Mutating a Minibinder Against the Crb2 Tudor Domain-Containing Protein

The target is the DNA repair protein Crb2 Tudor domain-containing protein from Planctomycetia.

Target sequence: MLRFLMLSMALLTTTSSMAADFEVGDSVLALWAPDNAFFVGTIVERSTTGYSIVFEDGDTATVAAAQVRKNDIKVDSKVMARWKDGSFYPGTVAKVVGRALYIHYDDGDKGWAPWSWIAVK

Starting binder sequence: MSFAEFEARLFRILDEMPEEQGLEAFEKVLEYKEENEDEDEDDLQEKVLRMAEEMKREIEEERQ

Predicted starting complex, target first:
Amino acid sequence: MLRFLMLSMALLTTTSSMAADFEVGDSVLALWAPDNAFFVGTIVERSTTGYSIVFEDGDTATVAAAQVRKNDIKVDSKVMARWKDGSFYPGTVAKVVGRALYIHYDDGDKGWAPWSWIAVK
Amino acid sequence: MSFAEFEARLFRILDEMPEEQGLEAFEKVLEYKEENEDEDEDDLQEKVLRMAEEMKREIEEERQ
Repeated sequence: MLRFLMLSMALLTTTSSMAADFEVGDSVLALWAPDNAFFVGTIVERSTTGYSIVFEDGDTATVAAAQVRKNDIKVDSKVMARWKDGSFYPGTVAKVVGRALYIHYDDGDKGWAPWSWIAVK
Repeated sequence: MSFAEFEARLFRILDEMPEEQGLEAFEKVLEYKEENEDEDEDDLQEKVLRMAEEMKREIEEERQ
């Protein structure tokens, strides 16, 4: 039962070109300004100034609506993924297994990563 | 420990295993964690990390 959010994502495929309104509980990609990159998080509050986000690593931010995107990461998505040295490298998602992804890095390395290690530009 | 620290330690261990065995180990430790949710979280995290290290060590011993 703890995995219901993942199943809900599969059932919520829409053709909307602009998801202007996100709801509390939505899994999204949100801007993390210090890195100028989008990371996976969950909307925990809506306000007149935007959205409050809790990122997968526990960090928080308040972002404007333009700084939130649908989380559409799936097999074959191009991502920046954190490697064991703490740095982010380009790679491709090879598998998604619940809370983890298997990444094929562009330099030939491979490894499991949690969602908190995934970013996009 | 924090969730982020736990994840970093766990995935470092899993990535030292071959892909299929790493996935298998991940699934086993998650199952253990879910079956023992009533334990203290810090204690449970330490047990999960110890389980993952043991699985890695067994693989390394078989390869020698």

All structures and binding outcomes here come from computer prediction, not from measurement.

Trial 1. Introduced into the starting binder, Leu30Glu gives a predicted affinity that is improved. The starting design has no reliable placement on the target, whereas the mutant settles with Glu30, in helix 2, forming a salt bridge to the target's loop residue Arg99. Charge pairing, which leucine cannot offer, probably helps to position the binder. The mutant becomes the template, the best design so far, on which further mutations are made and judged.

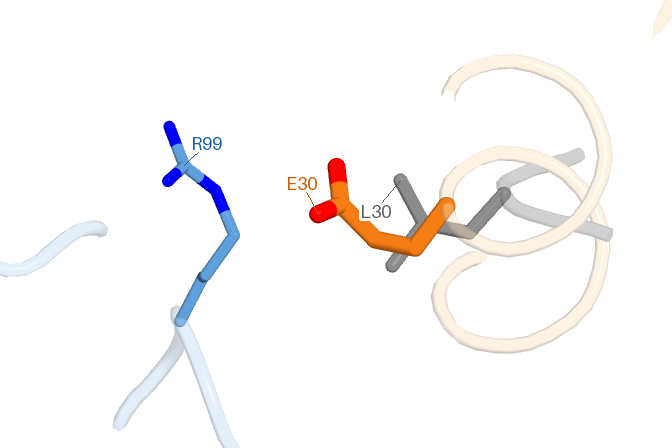
Leu30Glu beside target Arg99, with the old side chain in gray, the new one in orange and target residues in blue. These views use one predicted model apiece and draw its polar contacts as dashes; some don't hold up in repeat predictions, and the text doesn't count them.

Trial 2. Phe3His is expected to leave the complex with the target about as strong as before. In helix 1, Phe3 rests against the target's Asp57, while His3 only grazes target Glu56. The binder's Asp15 also loses contact with target Lys84. Neither lost contact appears essential, and the template stays.

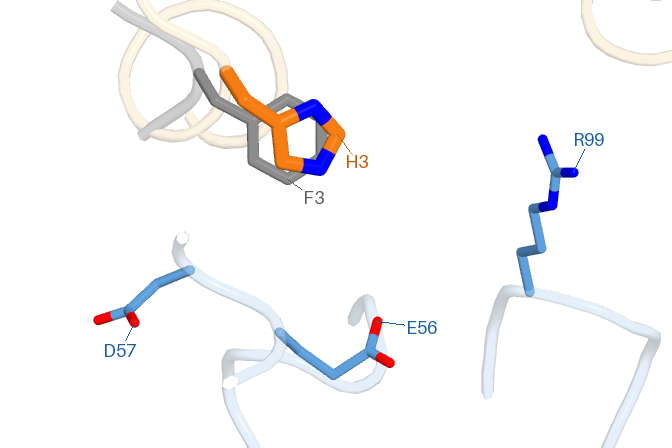
Phe3His with target Glu56, Asp57 and Arg99.

Trial 3. If Glu7Arg is introduced, binding is predicted to weaken sharply. Glu7, in helix 1, lies against the target's Pro114 and hydrogen-bonds to its Ser116. With arginine, no dependable complex emerges. A longer, positive side chain presumably cannot replace a carboxylate that accepts a hydrogen bond from the serine hydroxyl.

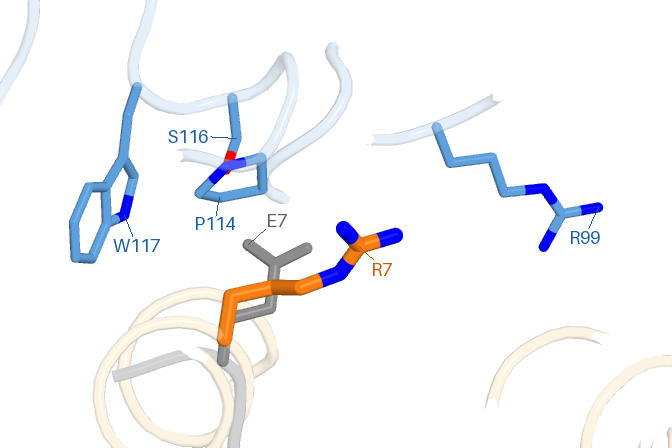
Glu7Arg with target Arg99, Pro114, Ser116 and Trp117.

Trial 4. The modeled complex suggests that Phe11Ala, versus the template, greatly loosens binding. From helix 1, Phe11 nestles among the target's Ala100, Trp112, Ala113, Pro114 and Trp117. Alanine leaves the binder's position uncertain, probably because a methyl group cannot cover this hydrophobic patch as an aromatic ring does.

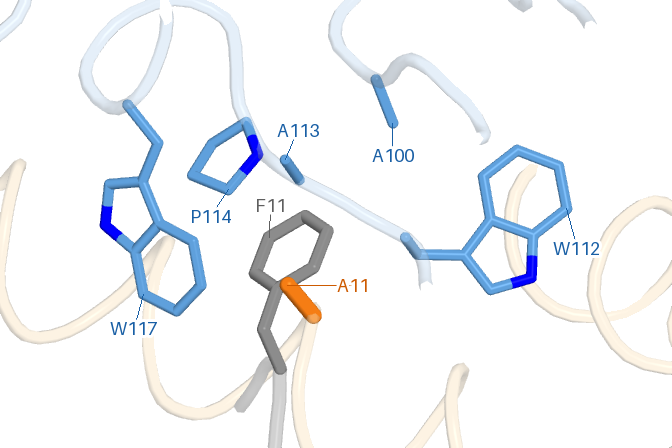
Phe11Ala with target Ala100, Trp112, Ala113, Pro114 and Trp117.

Trial 5. Glu7Asn gives a predicted affinity that is reduced. The binder again lacks a reliable placement, although the penalty is smaller than with arginine. Asparagine can form hydrogen bonds, but it is shorter and uncharged, so the contacts with target Pro114 and Ser116 may depend on glutamate's reach, its charge or both.

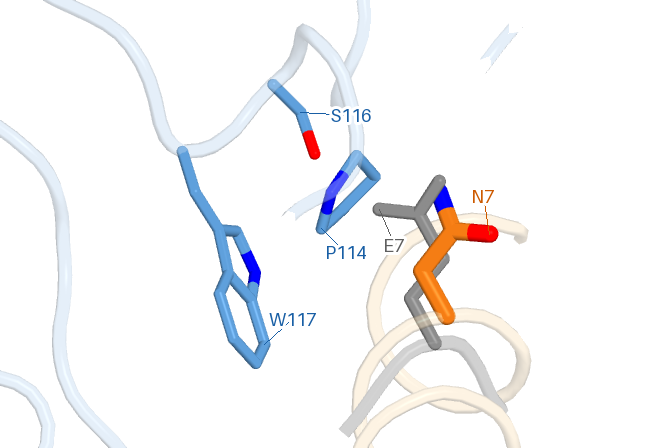
Glu7Asn with target Pro114, Ser116 and Trp117.

Trial 6. Glu30Tyr is expected to weaken the complex. Tyr30 still lies against the target's Arg99, but the salt bridge is gone. As with the original leucine, a neutral side chain seems to serve this template less well than an acidic one, and Glu30 stays.

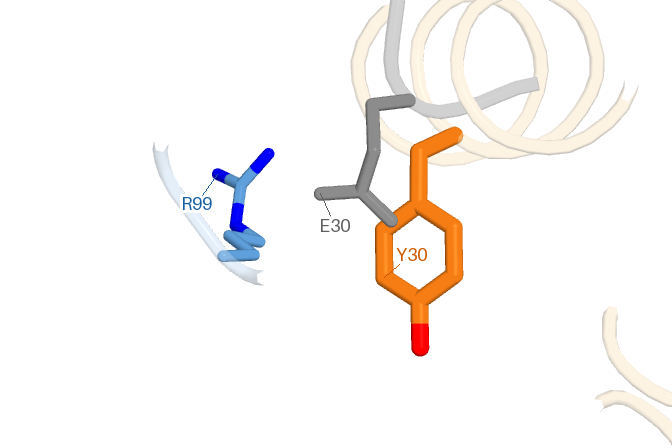
Glu30Tyr with target Arg99.

Trial 7. If Glu19Arg is introduced, predicted binding falls steeply. Glu19, in helix 2, forms a salt bridge with the target's Lys95, leans on its Tyr102 and Trp112, and makes a backbone hydrogen bond to Trp112. The arginine mutant cannot be placed with confidence. Reversing the charge plausibly turns attraction to Lys95 into repulsion.

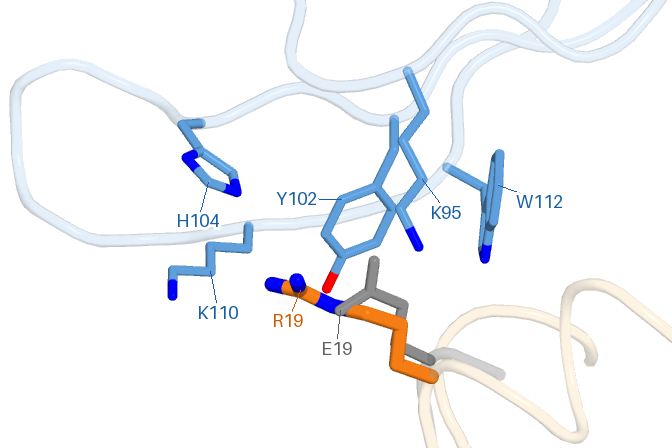
Glu19Arg laid onto the template's pose, with target Lys95, Tyr102, His104, Lys110 and Trp112.

Trial 8. Modeling suggests that Gly22Ile loosens binding. Gly22, in helix 2, just brushes the target's Trp112, and isoleucine leaves no well-defined complex. A light contact need not mean spare room: glycine's lack of a side chain may be what lets the helix approach the indole ring.

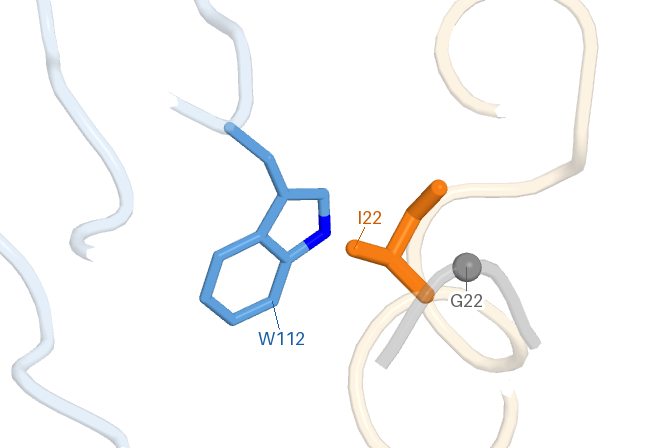
Gly22Ile laid onto the template's pose, with target Trp112.

Trial 9. Introduced together, Gly22Met + Glu30Leu give a predicted affinity that is severely compromised. The binding arrangement becomes uncertain. Methionine adds bulk beside the target's Trp112, while leucine removes the charge that pairs with its Arg99. Earlier trials make both changes suspect, but their shares of the loss cannot be separated.

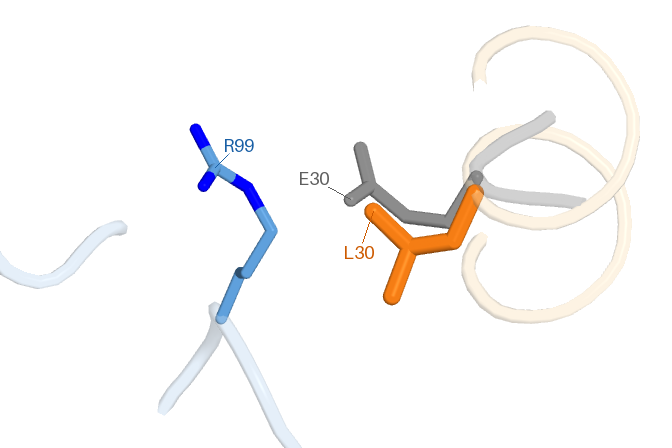
Glu30Leu from the double mutant laid onto the template's pose, with target Arg99.

Trial 10. Glu19Leu is expected to weaken the complex. Leu19 keeps contact with the target's Lys95, Tyr102 and Trp112, but the salt bridge and the backbone hydrogen bond disappear. Nonpolar bulk thus seems enough to hold the binder in place, though not to make up for the polar interactions.

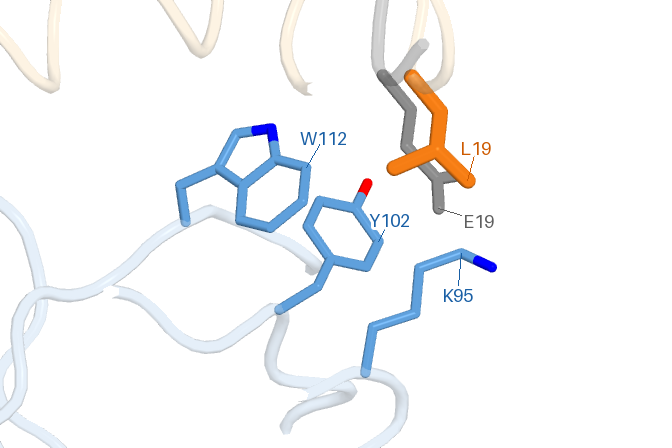
Glu19Leu with target Lys95, Tyr102 and Trp112.

Trial 11. If Phe26Glu is introduced, binding is predicted to weaken. Phe26, in helix 2, sits against the target's Arg99 and Ala100, and the mutant has no trustworthy placement. A nearby arginine does not guarantee that an acid will help. This spot probably needs the broad nonpolar surface of the ring.

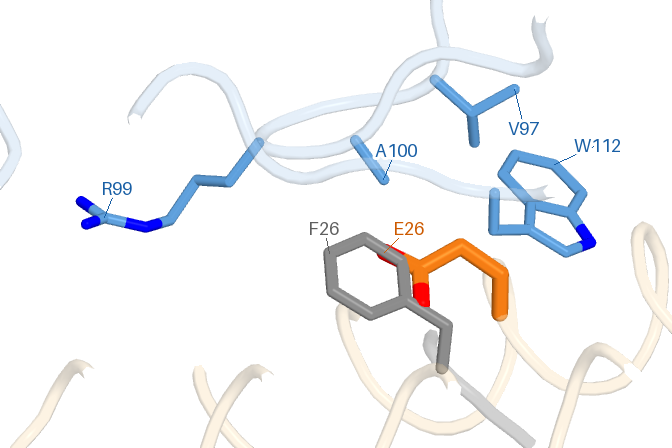
Phe26Glu with target Val97, Arg99, Ala100 and Trp112.

Trial 12. Modeling suggests that Gly22Leu loosens binding greatly. Like isoleucine, leucine leaves the complex unresolved, which supports the inference that a large side chain crowds the target's Trp112. The contacts do not explain why leucine fares worse than isoleucine.

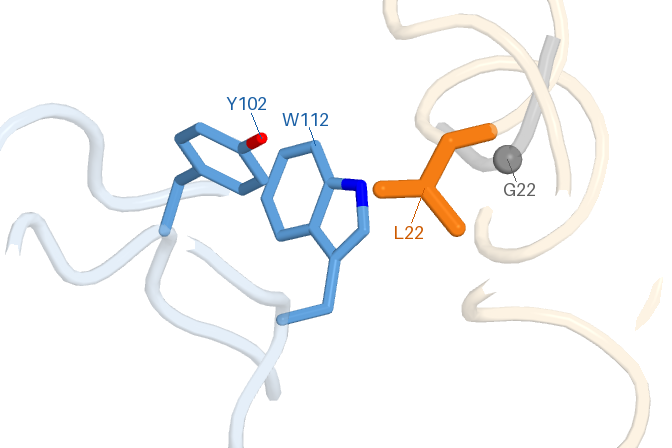
Gly22Leu laid onto the template's pose, with target Tyr102 and Trp112.

Trial 13. Glu19Ser gives a predicted affinity that is diminished. The binder no longer settles reliably. Serine has neither the charge to pair with target Lys95 nor much surface to lay against Tyr102 and Trp112. Together, the substitutions at position 19 suggest that glutamate contributes both charge and size.

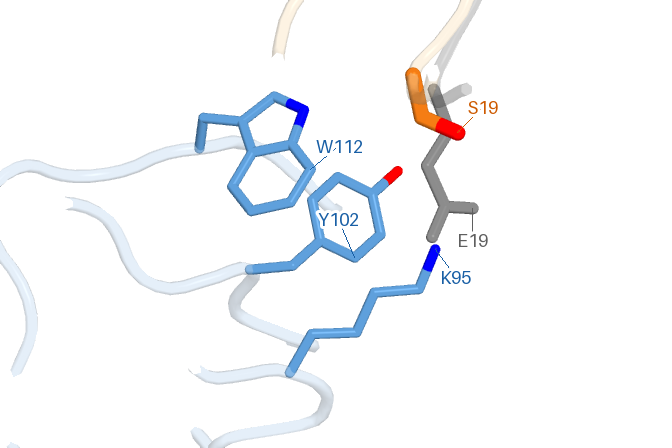
Glu19Ser with target Lys95, Tyr102 and Trp112.

Trial 14. Asp15Asn is expected to strengthen the complex greatly. In helix 1, both residues touch the target's Gly111 and hydrogen-bond to the backbone of its Trp112, but Asn15 trades contact with Lys84 for packing against Trp112. A neutral amide may be easier to bury against this strand than a carboxylate, and it can donate hydrogen bonds as well as accept them. This mutant, which retains Glu30, becomes the template.

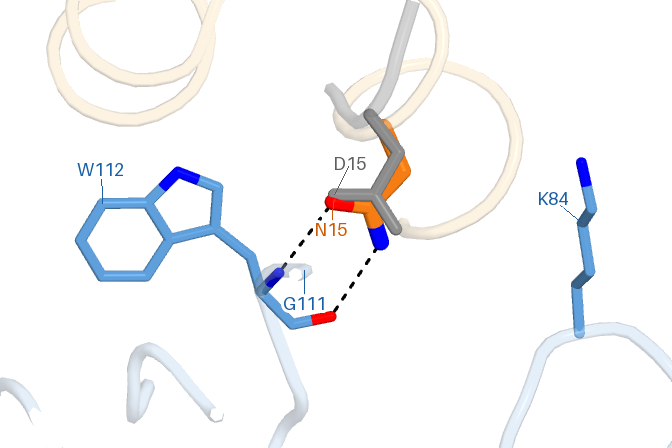
Asp15Asn with target Lys84, Gly111 and Trp112.

Trial 15. If Ala8Arg is introduced, predicted binding stays about the same. Ala8, in helix 1, makes only glancing contact with the target's Arg82 and Trp117, and Arg8 merely skims Trp117. The long side chain probably points toward solvent, and the mutation is not kept.

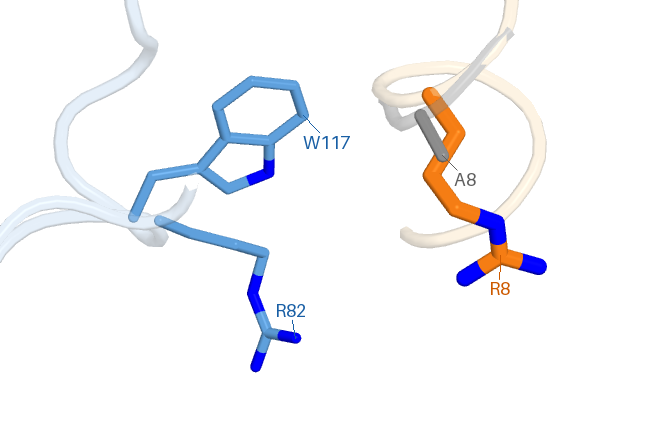
Ala8Arg with target Arg82 and Trp117.

Trial 16. The modeled complex suggests that Phe3Tyr + Ala8Arg, versus the template, make little difference to binding. Tyr3 gives up the contact with target Asp57 for a faint one with Glu56, much as histidine does, and Arg8 again skims target Trp117. Both positions appear peripheral, and the template stays.

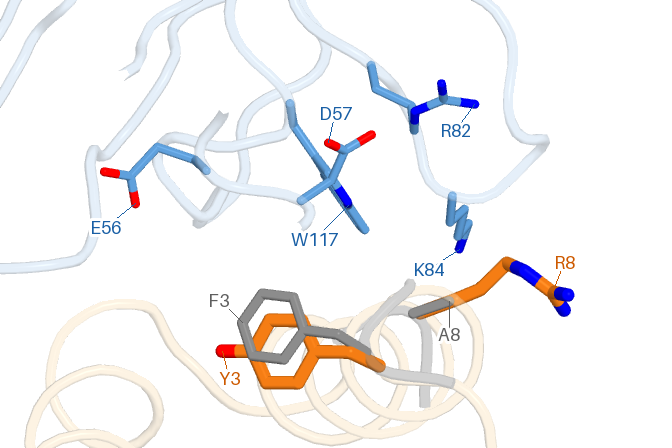
Phe3Tyr + Ala8Arg with target Glu56, Asp57, Arg82, Lys84 and Trp117.

Trial 17. Introduced together, Leu23Glu + Glu46Arg give a predicted affinity that is improved. In helix 2, Glu23 keeps leucine's contacts with the target's Val97 and Trp112 and adds a salt bridge to its Lys95. The binder's Phe26 and Glu27 gain contact with Val97, while Glu19 loses its packing against Trp112. Position 46, in helix 3, has no persistent target contact with either side chain. The new salt bridge is a plausible cause of the gain, but neither mutation is tested alone. Both are kept.

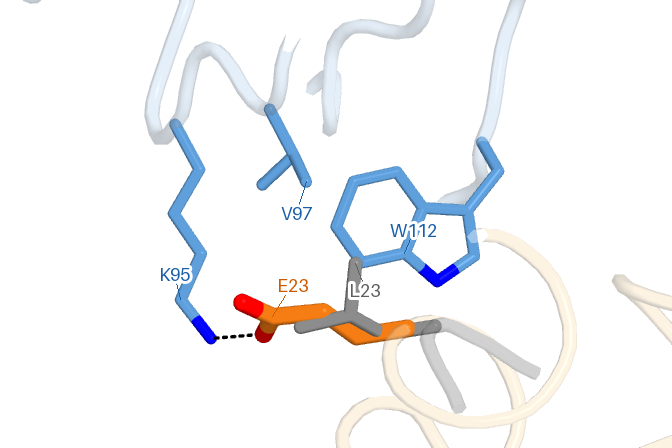
Leu23Glu with target Lys95, Val97 and Trp112.

The best design overall carries Asp15Asn + Leu23Glu + Glu30Leu's reverse, Leu30Glu, together with Glu46Arg. It is predicted to bind far better than the starting design, through a confidently modeled interface.

Final binder sequence: MSFAEFEARLFRILNEMPEEQGEEAFEKVEEYKEENEDEDEDDLQRKVLRMAEEMKREIEEERQ

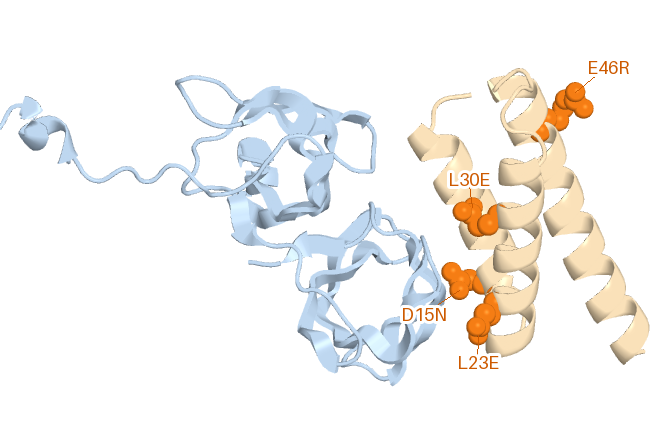
The whole final complex, with the target in pale blue, the binder in pale orange and the side chains that differ from the start as orange spheres.

Against this target, the predictions favor a binder that combines nonpolar packing with well-placed polar groups on helices 1 and 2. Helix 1 needs an aromatic ring at position 11 for the target's hydrophobic patch around Trp112, Pro114 and Trp117, glutamate at 7 for Ser116, and a neutral amide at 15 for the Trp112 backbone. Helix 2 does best with glutamate at 19 and, less certainly, at 23, both paired with target Lys95. It also needs a large nonpolar side chain such as phenylalanine at 26 to cover Val97, Arg99 and Ala100, with Glu27 adding contact to Val97. Glutamate at 30 is favored in the earlier trials, although its salt bridge to Arg99 is not among the final interface contacts.

The predictions argue against positive or shorter side chains at binder positions 7 and 19, a purely nonpolar one at 19, truncating Phe11, placing an acid at 26, and adding bulk at Gly22. Positions 3 and 8 tolerate the substitutions tried but gain nothing from them.